Interviewer: What is the target?

Designer: A helix-turn-helix protein from Eubacteriales, possibly one domain of a longer chain. The site combines helical surface with neighbouring loops and the N-terminus. Nobody has measured binding here; every structure and outcome comes from a prediction model.

Interviewer: The target sequence is: MKMRLKACRVQAGMLIKDVAQAIGVSEMTVINWEKGISSPEMVLGLKLSLLYKIPLEYMDFTKEGNKDRRKLA

The starting 90-residue minibinder is: PATDAEADAAVDRLLEALRGVVRLDPEVGRIMLRAVERARRAPDDRFSNFVRYLRENLRRMRARAPGGDLGAYDRAIRAAREAVEVRERR

How are swaps judged?

Designer: Each step alters the binder and is compared with the parent sequence, the best design so far.

Interviewer: Does I31E leave binding intact?

Designer: No, it is predicted to impair binding. I31, on binder helix 2, rests against target M42, V43 and L46. With glutamate, no reliable pose emerges, probably because a charge suits that greasy patch poorly.

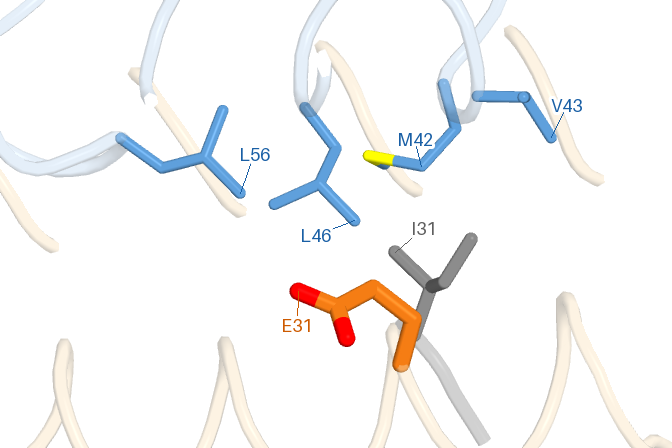
I31E overlaid on the parent's pose near target M42, V43, L46 and L56, with the old side chain gray, the new orange and target residues blue. Throughout, dashed lines are the polar contacts of just the one model drawn; some don't hold up in repeat predictions, and the text doesn't count them.

Interviewer: Should N49T with Y53H be considered a downgrade?

Designer: Yes, a large predicted downgrade. On binder helix 3, N49 touches target K2, while Y53 hydrogen-bonds to the backbone of target P40 and E41 and lies against M42 and F61. The variant has no dependable placement. Histidine lacks tyrosine's reach, but either swap could be responsible.

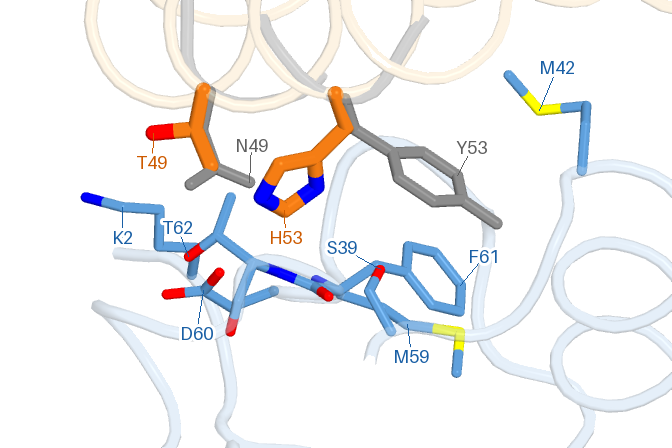
N49T and Y53H overlaid on the parent's pose, near target K2, S39, M42 and F61.

Interviewer: Is the I31M, D45I variant worse at binding?

Designer: Yes, it is predicted to be worse, and its pose is uncertain. Methionine keeps position 31 hydrophobic but changes its shape. Isoleucine removes the charge of helix 3's D45, which grazes target M1 and K2. Their effects can't be separated.

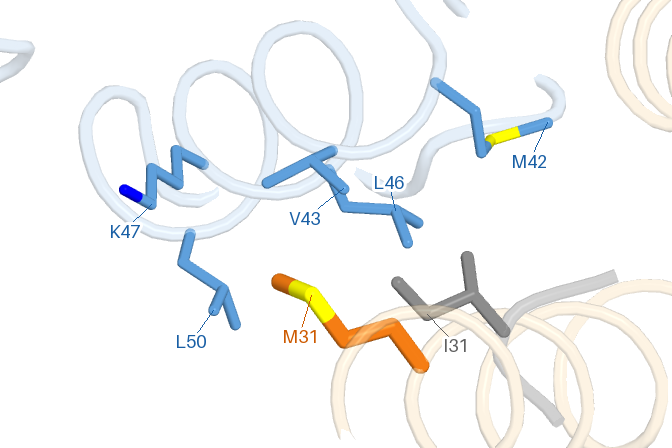
I31M beside target M42, V43, L46, K47 and L50.

Interviewer: Does D45E with A63E leave binding intact?

Designer: Yes, and it improves predicted binding, so both enter the parent sequence. Where D45 only brushed target K2, E45 forms a salt bridge, plausibly thanks to its extra carbon. Binder V28 also gains contact with target M42. Position 63, on helix 3, has no lasting target contact either way, though it could contribute.

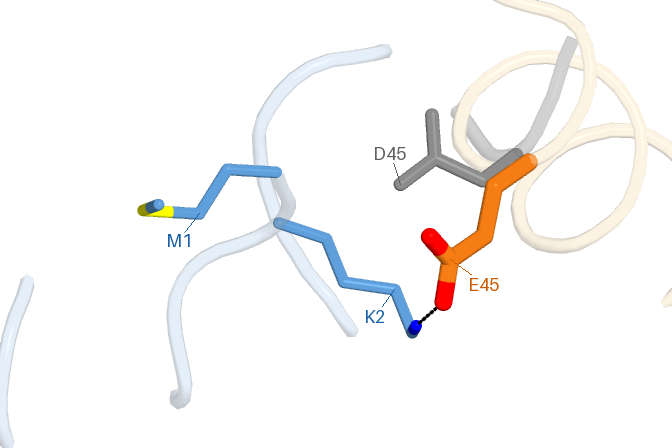
D45E beside target M1 and K2.

Interviewer: Would Y53D count as a downgrade?

Designer: Yes, a severe one in the prediction, with no trustworthy pose. Short, charged aspartate presumably can neither cover target M42 and F61 nor reach the backbone that tyrosine bonds to.

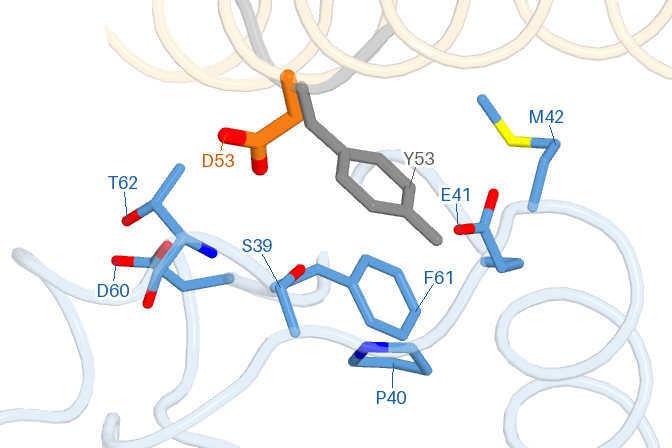
Y53D overlaid on the parent's pose, near target P40, E41, M42 and F61.

Interviewer: Is A42G a worse binder than the parent sequence?

Designer: No, it is predicted to be better, and it stays. Neither residue steadily touches the target, so contacts don't explain the gain. Glycine may suit this binder loop, between helices 2 and 3, by allowing more backbone angles.

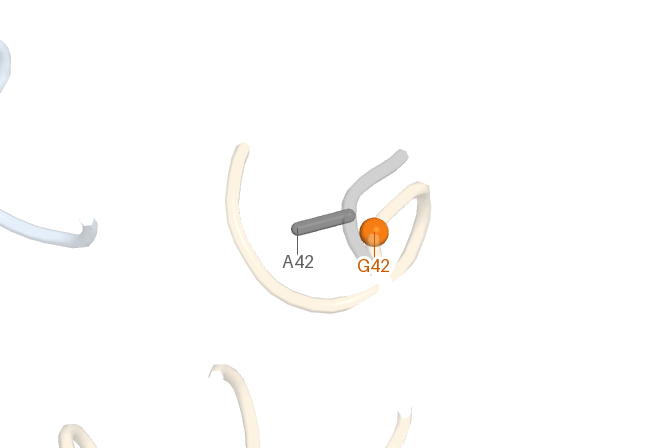
A42G, with no target residue near enough to draw.

Interviewer: Does binding survive R46Y with F50D?

Designer: No, it is expected to suffer badly. On binder helix 3, R46 leans on target E57 and Y58, and F50 on M42, L56 and E57. The variant cannot be placed with confidence. Losing a positive charge near E57 could hurt, as could replacing a hydrophobic ring with an acid.

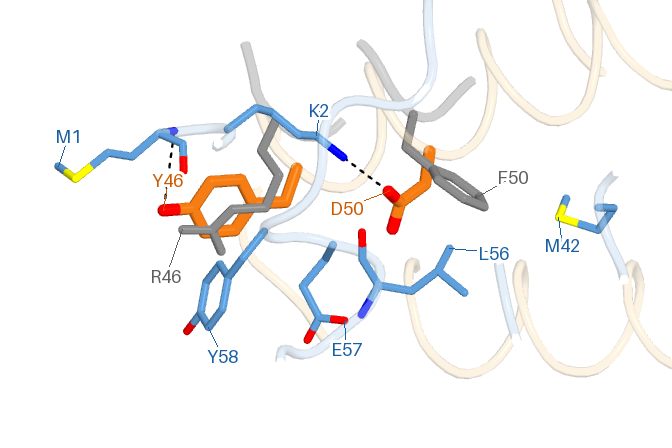
R46Y and F50D near target M42, L56, E57 and Y58.

Interviewer: Is M32F a downgrade?

Designer: Yes, a steep predicted downgrade. M32, on binder helix 2, nestles against target M42, while phenylalanine yields no convincing pose. A rigid ring may not fit where a flexible chain does.

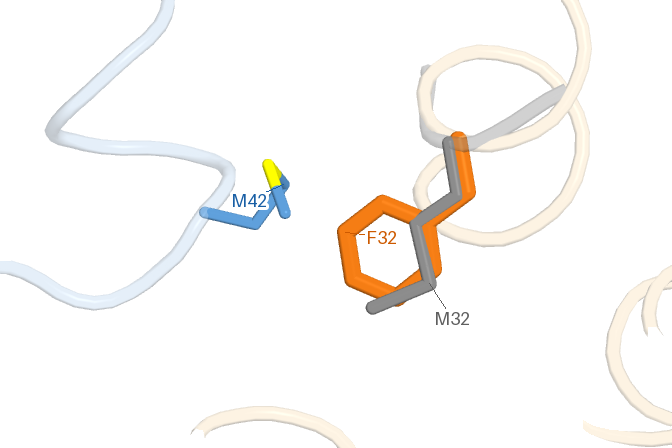
M32F overlaid on the parent's pose beside target M42.

Interviewer: Does A35M bind worse?

Designer: Yes, much worse in the model, leaving the pose unresolved. A35, on binder helix 2, just skims target L56 and E57. That light contact may reflect a space too tight for a longer side chain.

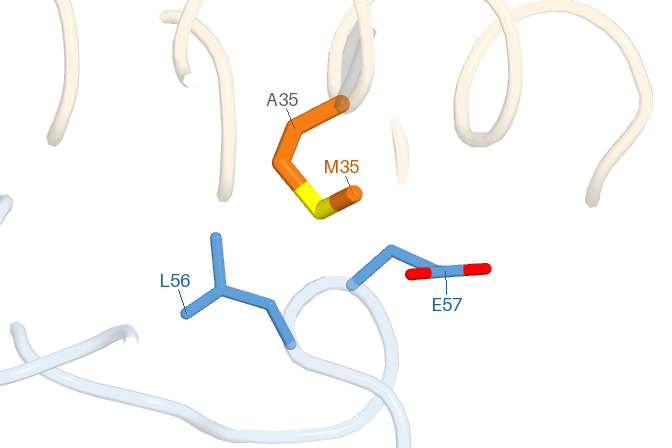
A35M beside target L56 and E57.

Interviewer: Does I77M preserve binding?

Designer: Yes, it improves computed binding and is carried forward. This position on binder helix 4 makes no consistent target contact before or after. The binder's own packing might benefit, but that is a guess.

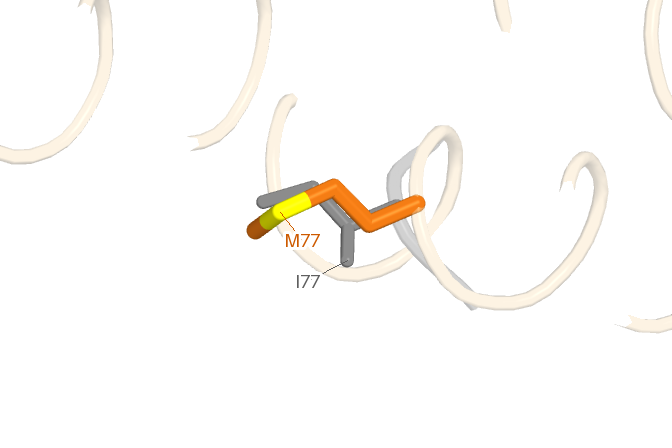
I77M, with no target residue within drawing range.

Interviewer: Should we regard L70R with A80S as a downgrade?

Designer: No, a predicted upgrade, and both join the parent sequence. These helix 4 positions still don't engage the target, yet binder L54 now meets target M42, and binder R60 settles against target E41. The pair may shift helix 3 indirectly; neither swap can take sole credit.

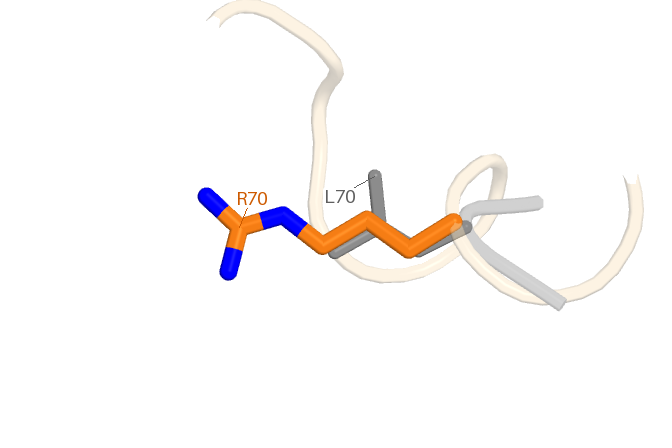
L70R, with no target residue close enough to show.

Interviewer: Is R40I with N57Q worse at binding?

Designer: Yes, far worse by prediction. Position 40, on binder helix 2, has no stable target contact either way. On helix 3, Q57 keeps N57's packing against target E41 and M42 and its hydrogen bond to the M42 backbone. However, the new packing by binder L54 and R60 disappears. Longer glutamine might nudge the helix away, though R40I may also matter.

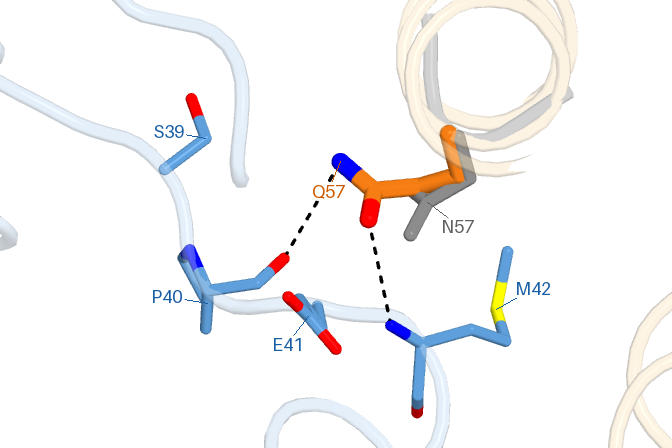
N57Q beside target S39, P40, E41 and M42.

Interviewer: Does E45W with N57H leave binding intact?

Designer: No, predicted binding falls sharply, and no credible pose remains. Tryptophan cannot form the salt bridge with target K2, and histidine may fit the M42 backbone less well than asparagine. Either could account for it.

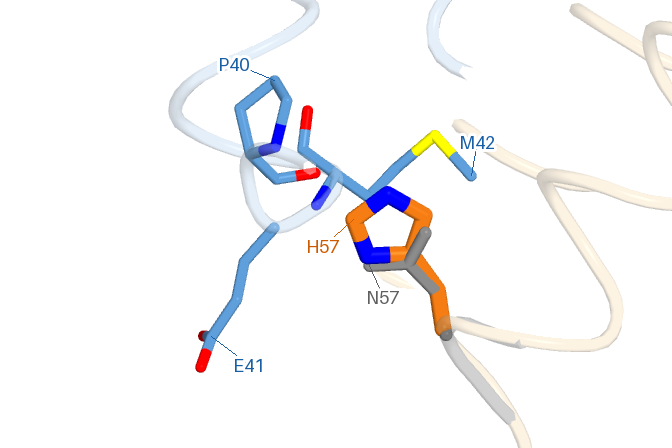
N57H overlaid on the parent's pose near target P40, E41 and M42.

Interviewer: Would you call A39R a downgrade?

Designer: Yes, a major predicted downgrade. A39, on binder helix 2, sits against target E57. Arginine could in principle pair with that acid, but the model finds no firm placement, suggesting that bulk outweighs charge here.

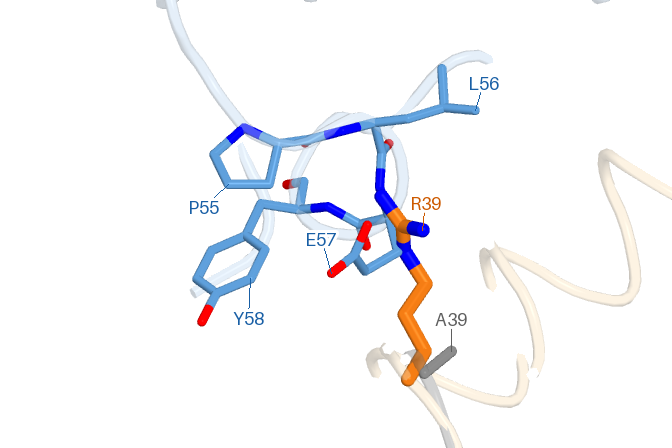
A39R overlaid on the parent's pose near target P55, L56, E57 and Y58.

Interviewer: Is N49S with N57Q the weaker binder?

Designer: Yes, it is predicted to be much weaker. S49 still touches target K2 but lacks the hydrogen bond N49 makes to target D60 in the parent sequence. Q57 again keeps its contacts while others go: binder F50's packing on target M42, Y53's bond to the target E41 backbone, and R60's packing on E41. That makes glutamine suspect, although it never appears alone.

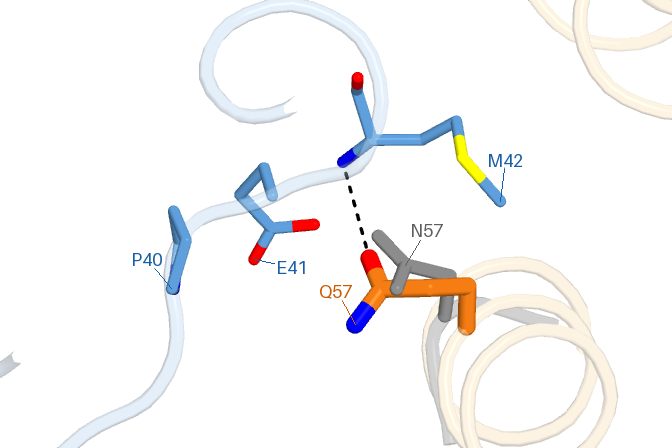
N57Q beside target P40, E41 and M42.

Interviewer: Does binding hold up under I31P with E45S?

Designer: No, it drops heavily in the prediction. P31 retains target L46 but loses M42 and V43, and proline may distort the helix. S45 gives up the salt bridge to target K2. Binder A35 gains packing on target L56, but binder N49 and R60 lose their hydrogen bonds to target D60 and the S39 backbone. Both swaps are plausible causes.

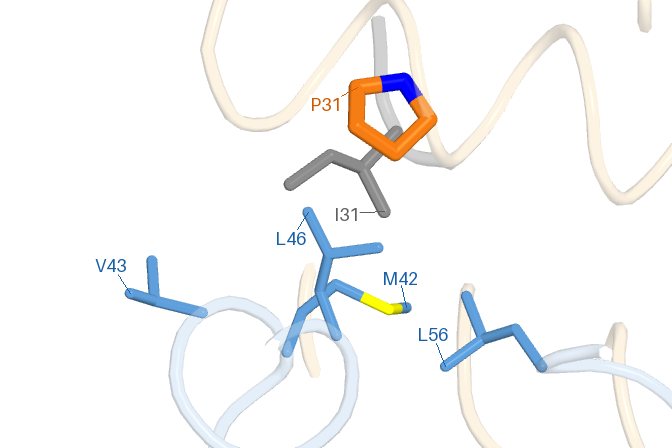
I31P near target M42, V43, L46 and L56.

Interviewer: Is A35R a downgrade from the parent sequence?

Designer: Yes, a large predicted downgrade. Arginine only grazes target L46 and E57, while binder R38 loses its salt bridge to E57 and binder A39 its packing there. Binder N49 trades its bond to target D60 for the M59 backbone, and binder R60 gains one to the target P40 backbone. As with methionine, crowding seems likely.

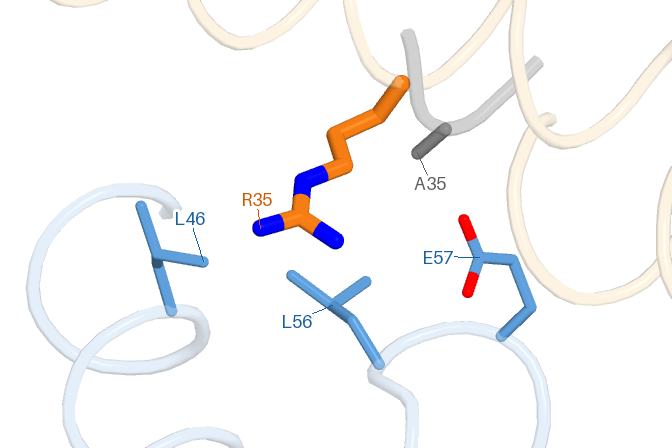
A35R near target L46, L56 and E57.

Interviewer: Which design is best overall?

Designer: The one carrying A42G, D45E, A63E, L70R, I77M and A80S. It is predicted to bind far better than the start, with a confidently modelled interface. Its sequence is: PATDAEADAAVDRLLEALRGVVRLDPEVGRIMLRAVERARRGPDERFSNFVRYLRENLRRMRERAPGGDRGAYDRAMRASREAVEVRERR

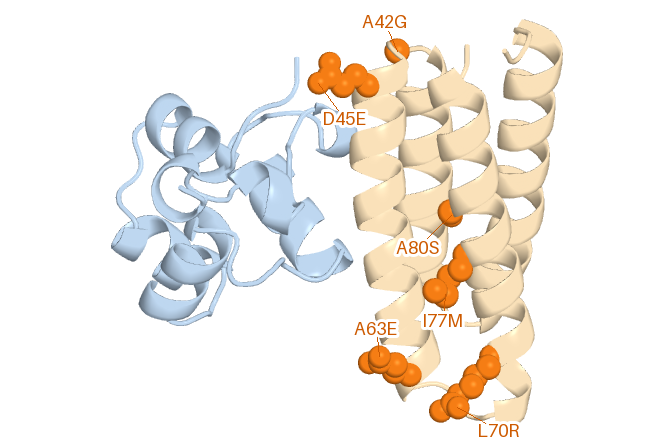
The final complex, with the target pale blue, the binder pale orange and side chains that differ from the start as orange spheres.

Interviewer: So what does this target want from a binder?

Designer: The predictions favor a snug hydrophobic surround for target M42, supplied by binder V28, I31, M32, F50, Y53 and L54. Isoleucine at 31 also covers target V43 and L46. Tyrosine at 53 and, less certainly, asparagine at 57 suit the exposed backbone from target P40 to M42.

Around that centre, they favor complementary polar groups: binder E45 for target K2, N49 for target D60, R38 and R46 near target E57, and R60 and R64 for target E41. Binder positions 35 and 39 do best as small alanines.

They disfavor acids at binder 31 or 53, a rigid ring at 32, and long side chains at 35 or 39. Gains also come from the binder's loop and helix 4, away from the target, while the hydrophobic centre stays as it began.